# Reshaping a minibinder for a Chloroflexota nucleotidyltransferase domain

Target sequence: MLENFADFPSAEQLEPLARKFGLRLIVLFGSTARGVMNRESDIDLGVLSEKPLSLVQRRRLWSALSAFFPADVDLTMLDHADPLVSYQVASEGVILFETIPFAWETWKSYAVRRYWDTHKFRESQSAYLTRRAEELRHVALE

Starting binder: MKNYTEDELLKILLEAYYKEVGKSRDPKYEPFLKEEWIKGARTYLRRYGYDEEYIEDFIKRLKKLI

This is the structural model for those sequences.
């Protein structure tokens, strides 16, 4: 049972850092987000920036974020993440900061579709969407 | 952080929705996208503490626009 989200920064506390580095999203994912109990686990953070960050900027961001959390931070830049990692973040992520309304929901939608576009289950996705559309049509007409 | 009016929130969400619909090459996705955006709006508004009366009004207006 994960008990320590109370020790995590609020969106208000993160906002000055997010503004300084031009971040759109800060997302918790990985074992901590899944609720795996291990106080020694790294904290997996995904960040999405408005513009690509240099190596120097990424190291400074990592250092600044590390000050907010009770354990070691493992930082993932979402603007460069492959589809599988992006899908993992979309599937299990807990939003800590978003710069404008609906930014997190919009990015999740993108990450899920990008994964399905590059995944061999495209036919299965198409069949699911067809069935879902049929279900909604029957409910609305009944 | 910045406080958004209901109209501003609707505008932001509608712009994002129509960009995604405009990119769709399969019309079968549109009913799914509508449901995704409705669910996302509810999730966002509940996350930031809007009351259920506000949420119901927002969703009612959103449904008429998509």
């Amino acid at each position: 049972m994960l008990e320590n989200f109370a020790d995590f920064p609020s969106a208000e506390q993160l906002e000055p850092l997010a503004r300084k580095f031009g971040l759109r999203l800060i997302v918790l994912f990985g074992s901590t987000a899944r609720g795996v109990m291990n106080r020694e686990s790294d904290i997996d953070l995904g960040v999405l920036s408005e513009k690509p960050l240099s190596l120097v900027q990424r190291r400074r961001l990592w250092s600044a974020l590390s000050a907010f959390f009770p354990a070691d931070v493992d930082l993932t830049m979402l603007d460069h993440a492959d589809p599988l990692v992006s899908y993992q973040v979309a599937s299990e992520g807990v939003i800590l900061f978003e710069t404008i309304p609906f930014a997190w929901e919009t990015w999740k939608s993108y990450a899920v579709r990008r994964y399905w576009d590059t995944h061999k289950f495209r036919e299965s996705q198409s069949a699911y969407l067809t069935r879902r559309a049929e279900e909604l049509r029957h409910v609305a007409l009944e | 952080m910045k406080n958004y009016t209901e109209d501003e929130l609707l505008k932001i969400l509608l712009e994002a929705y129509y960009k995604e619909v405009g990119k769709s090459r399969d019309p079968k996705y549109e009913p799914f996208l509508k449901e995704e955006w409705i669910k996302g709006a509810r999730t966002y508004l509940r996350r930031y503490g809007y009351d259920e009366e506000y949420i119901e009004d927002f969703i009612k207006r959103l449904k008429k626009l998509i």

The target is a polymerase beta nucleotidyltransferase domain-containing protein from Chloroflexota. The site spans strand residues I95 to E98, a loop carrying P101 and F102, and a helical stretch from E105 to K120. The 66-residue binder meets it mainly through its first two helices. Residues numbered above 66 are the target's, and lower numbers are the binder's unless stated.

Nothing here is measured: all structures and effects on binding are a model's predictions. Each mutant is made from, and compared with, the best design so far, called the baseline.

## Y29F + E36M

Y29F + E36M is predicted to boost binding and becomes the baseline. The binder shifts, and the ring at 29 leaves L129 for R113 and W116. M36 trades glutamate's hydrogen bond to S109 for packing against K108, S109 and V112. Greasier side chains plausibly suit this helix face, though this mutant cannot apportion the credit.

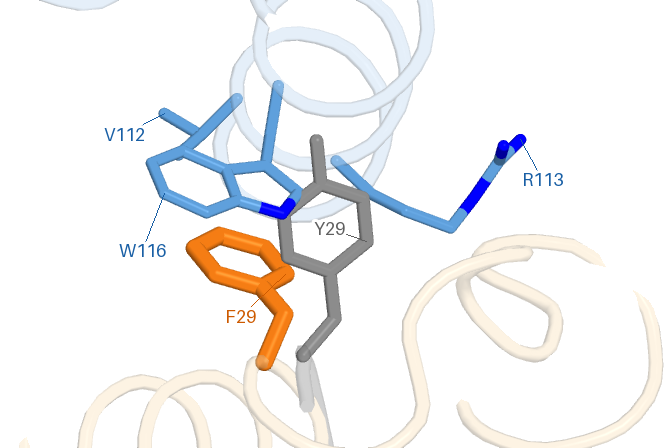
Y29F beside V112, R113 and W116, with the old side chain gray, the new one orange and target residues blue. In every panel, a dashed line is a polar contact in that particular model; only those that persist from model to model count as bonds in the text.

## L9H + E20D

With L9H + E20D, the model finds binding far less likely and cannot place the binder reliably. L9 covers P101 and F102 in the baseline, while E20 touches T106 and pairs with the target's R24. A polar histidine or a shorter acid could each be responsible.

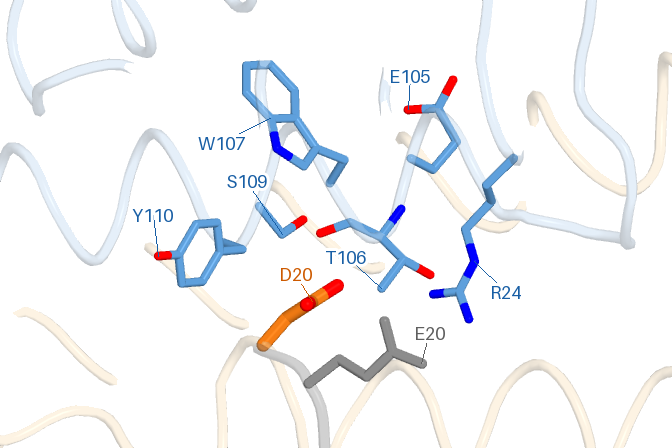
E20D overlaid on the earlier pose, near target residues R24, T106 and S109.

## E20M + S24R

E20M + S24R is inferior by the score. M20 lies against S109, Y110 and R113 but cannot form a salt bridge. The binder's new R24 only grazes R113 and lacks serine's hydrogen bond to D117. The pose moves, and the added packing apparently fails to repay the lost polar contacts.

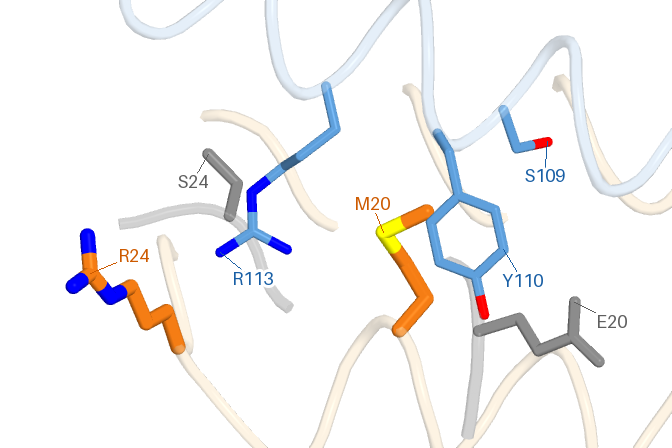
E20M + S24R with S109, Y110 and R113.

## L13M

L13M is predicted to diminish binding. Methionine still meets F102, but E20 loses its salt bridge and K23 approaches the like-charged R113. Branched leucine may seat helix 1 better than a flexible, straight chain does.

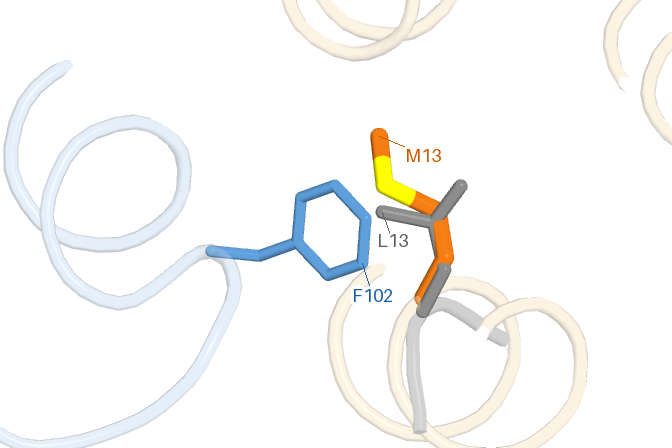
L13M next to F102.

## K23E + L33K

The K23E + L33K mutant is less likely to bind, by the model. An acid near R113 might seem attractive, yet E23 hardly reaches it. K33 gives up leucine's packing on R113 as the binder shifts, perhaps because a positive charge is unwelcome beside arginine.

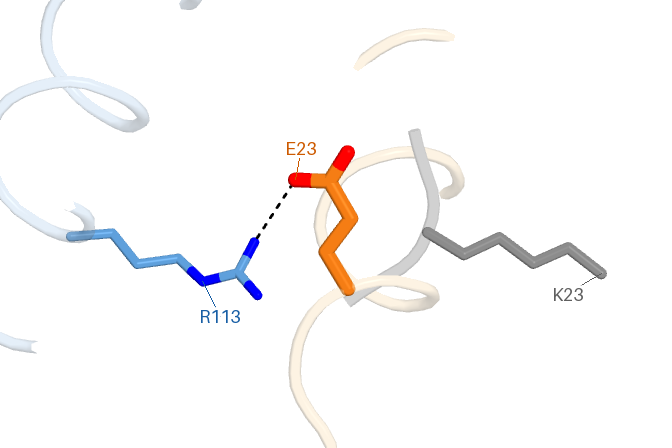
K23E near R113.

## L33V + M36D

Predicted binding drops with L33V + M36D. In the shifted pose, neither new residue keeps a steady contact, so L33's packing on R113 and M36's on K108, S109 and V112 both vanish. Both replacements are shorter, and aspartate is poorly suited to covering nonpolar surface.

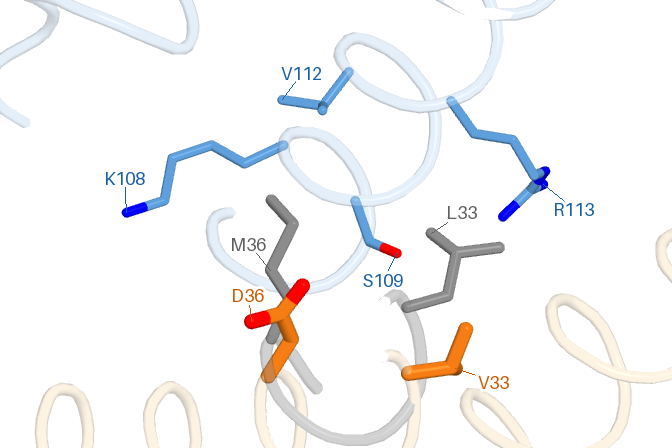
L33V + M36D with K108, S109, V112 and R113.

## L13K + W37N

L13K + W37N is far inferior by the score, yielding no dependable pose. It removes leucine from F102 and tryptophan from T106 and S109. Burying a lysine against an aromatic ring could be costly, but the two changes are not separated here.

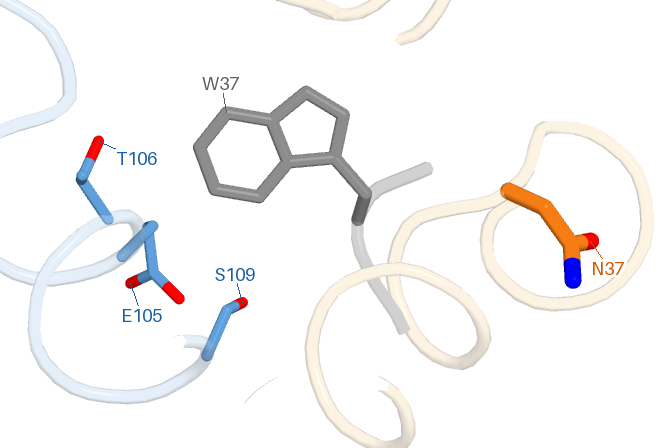
W37N overlaid on the earlier pose, beside E105, T106 and S109.

## Y4L + Y44F

For Y4L + Y44F, predicted binding falls sharply and the model settles on no clear arrangement. The baseline's Y4 rests on P101, and Y44 on E98, P101 and F102. Losing the ring at 4 or the hydroxyl at 44 may matter more than such mild changes suggest.

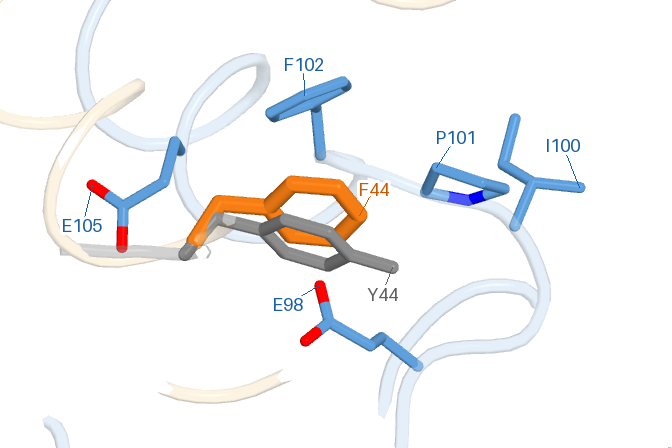
Y44F overlaid on the earlier pose, near E98, P101 and F102.

## E30R

E30R makes binding more likely, by the model, and is carried forward. Neither side chain steadily touches the target, so direct contact does not explain the gain. Elsewhere, K28 reaches W116 and W37 reaches F102, hinting at an indirect adjustment.

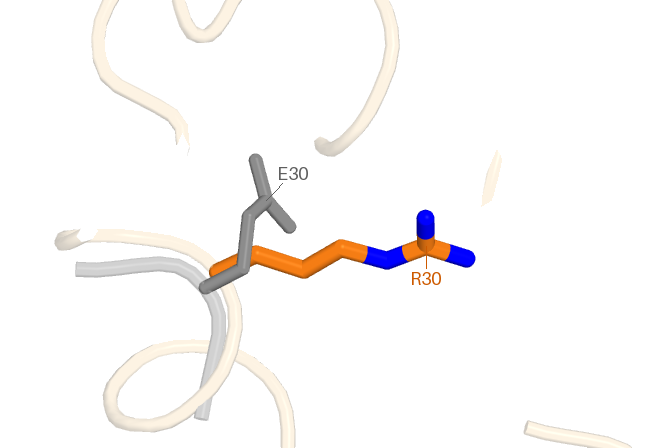
E30R, with no target residue close enough to draw.

## E20N + S24A

E20N + S24A is predicted to diminish binding greatly. In this baseline, E20 lies along T106 and S109 and forms a salt bridge with R113; the shorter, neutral N20 offers only a hydrogen bond to R113. Position 24 just brushes R113 either way, so the lost glutamate is the likelier cause.

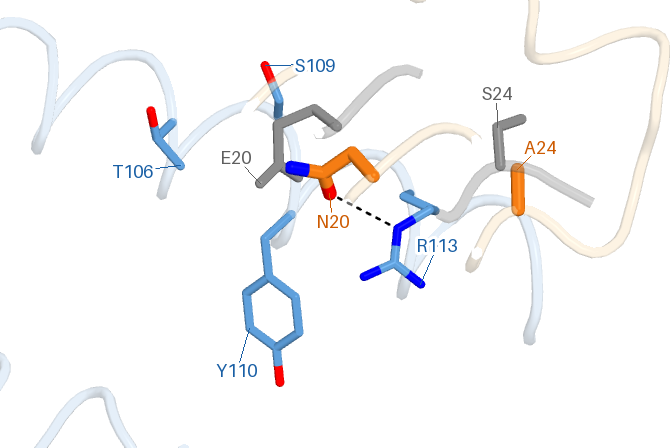
E20N + S24A with T106, S109, Y110 and R113.

## Y4W + W37S

Y4W + W37S proves superior by the score and is the new baseline. W4 rests on P101 as tyrosine did. S37 abandons tryptophan's contacts with F102, E105, T106 and S109, while A16 now reaches T106 and E20 reaches Y110. Removing bulk may let helix 1 settle better.

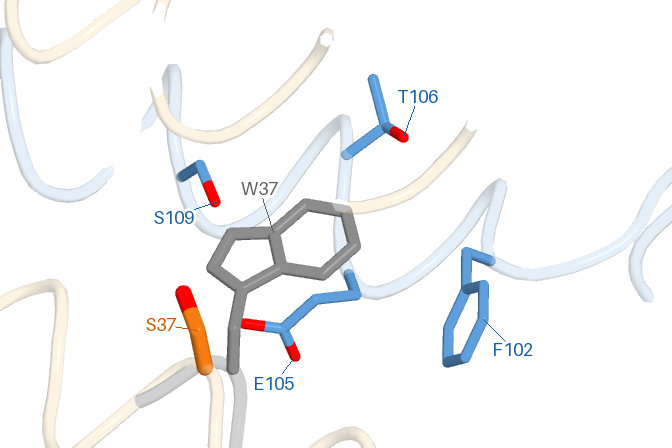
W37S beside F102, E105, T106 and S109.

## L13A

The model rates L13A much less likely to bind. Alanine still touches F102, but the binder shifts, and E20 and L33 lose their packing on S109. New salt bridges from R47 to E98 and E105 do not compensate. Leucine's bulk probably helps hold the binder in register.

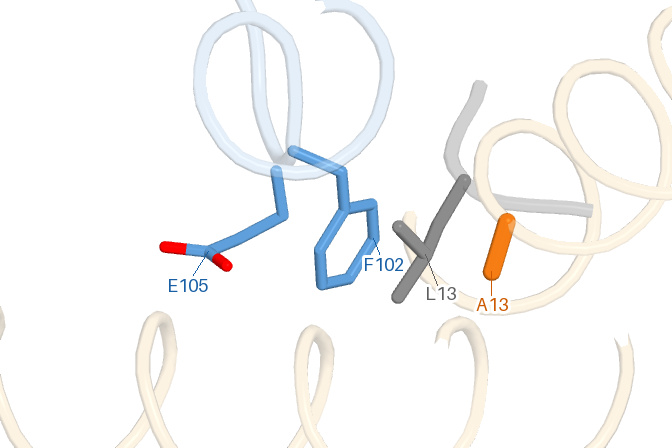
L13A with F102 and E105.

## E20R + Y44D

A steep decline in predicted binding follows E20R + Y44D, leaving the pose uncertain. R20 would face R113 with the same charge, and D44 would put an acid beside E98 while uncovering P101 and F102. Either could be enough.

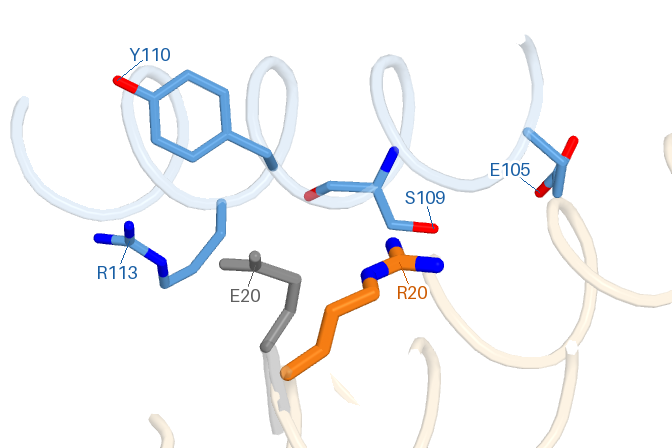
E20R overlaid on the earlier pose, near S109, Y110 and R113.

## W4Y

W4Y leaves predicted binding essentially unchanged, and the baseline keeps W4. Both rings lie on P101. Because this reversal retains S37, it points to W37S as the source of that pair's gain.

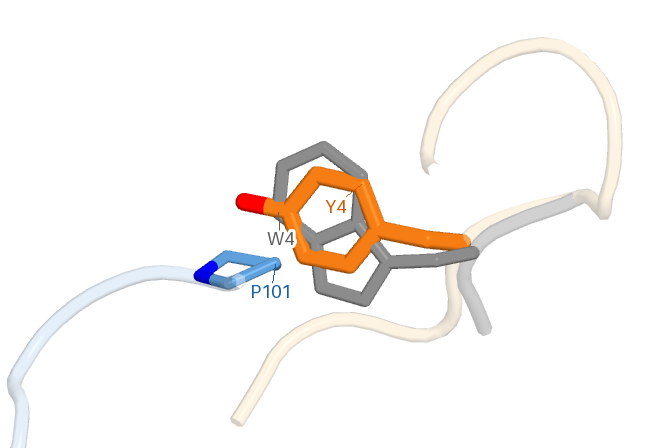
W4Y against P101.

## R25W + D26E

By the score, R25W + D26E is markedly inferior. R25 only skims D117, but D26 packs against W116 and hydrogen-bonds to it. Neither replacement holds a contact, and the binder moves. The loop may need aspartate's short reach, though the bulky W25 could also disturb it.

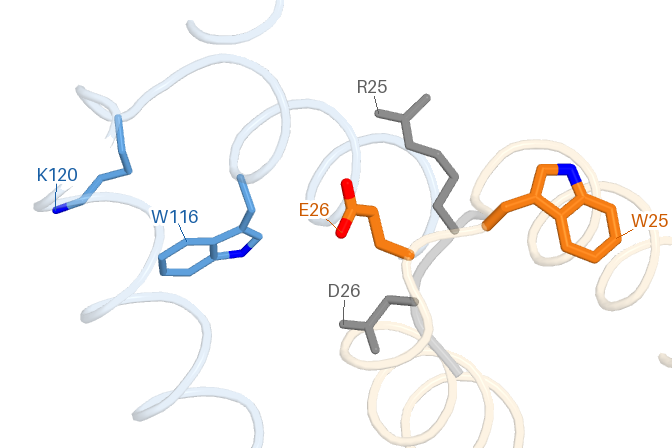
R25W + D26E near W116 and K120.

## A16G

A16G is about level by the score and is not kept. Alanine's packing on T106 fades to a light touch on T106 and S109, while S24 gains a hydrogen bond to D117. The methyl group seems to contribute little.

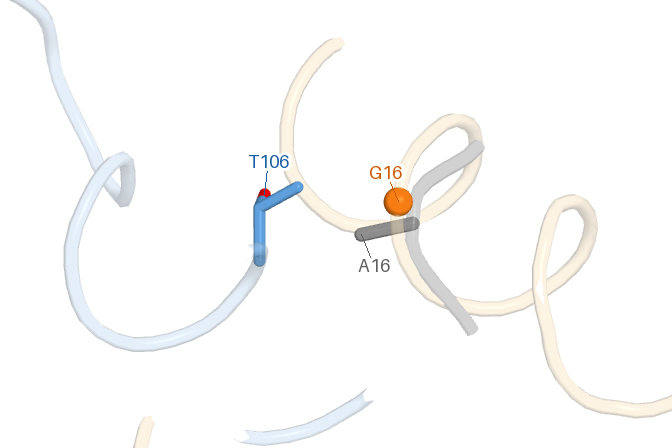
A16G beside T106.

## F29H

F29H lowers the modelled likelihood of binding. Histidine keeps W116 but leaves V112 and R113, hydrogen-bonding to D117 and Y128 in a shifted pose. D26 also loses its packing on W116. The polar ring seems to find new partners at the expense of a better nonpolar fit.

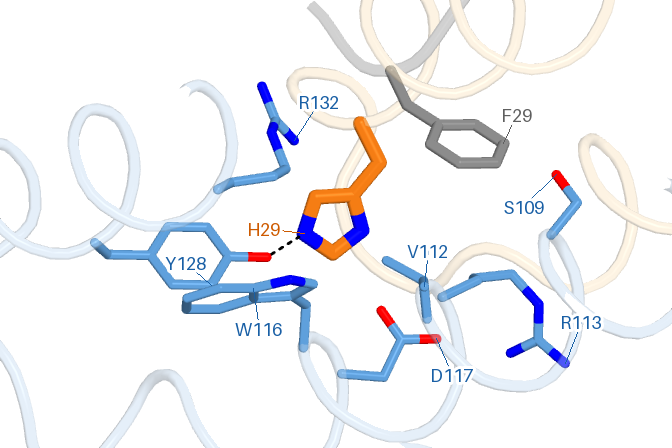
F29H with V112, R113, W116, D117 and Y128.

## F29Y

Restoring tyrosine with F29Y is predicted to diminish binding. Y29 hydrogen-bonds to the backbone of S109 and still meets R113, but loses V112 and W116. The hydroxyl apparently draws the ring out of place, supporting a real contribution from the original Y29F.

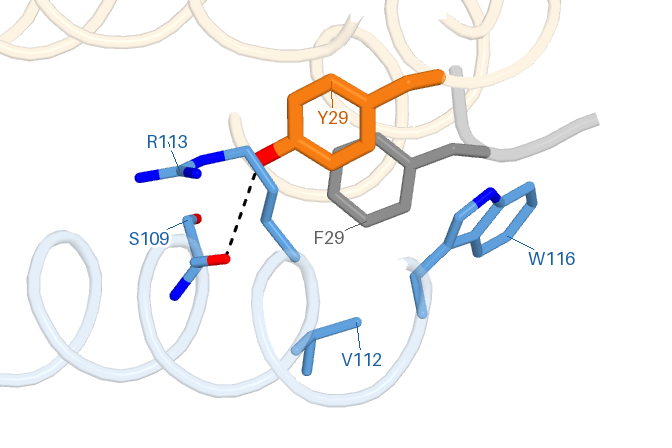
F29Y with S109, V112, R113 and W116.

## The resulting design

The best design carries Y4W + Y29F + E30R + E36M + W37S. The model finds it far more likely to bind than the starting binder and is confident in its interface.

Final binder: MKNWTEDELLKILLEAYYKEVGKSRDPKFRPFLKEMSIKGARTYLRRYGYDEEYIEDFIKRLKKLI

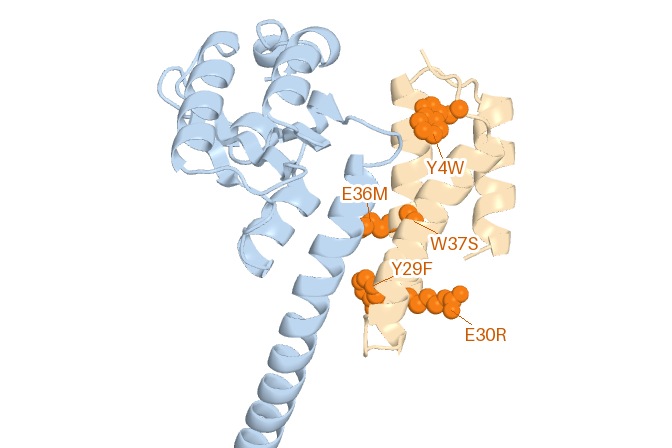
The final complex, with the target pale blue, the binder pale orange and changed side chains as orange spheres.

## What this target wants

The predictions favor nonpolar cover over two patches. Around P101 and F102, the binder supplies L9, I12, L13, Y44, F58 and either tryptophan or tyrosine at 4. Leucine at 13 outperforms both methionine and alanine. Along the target helix, F29 and F32 cover V112 and W116, while L33 and M36 meet S109. Position 29 does best with phenylalanine, ahead of both more polar rings.

Polar contacts flank these patches: E20 with R113, D26 with W116, and Y48 with E98. Every mutant replacing E20 fares worse, although each carries a second change. Small serine is preferred to tryptophan at 37, and arginine to glutamate at 30, despite neither touching the target steadily.

The model argues against charged or shortened side chains at the nonpolar contacts, and against trading good packing for extra hydrogen bonds or salt bridges.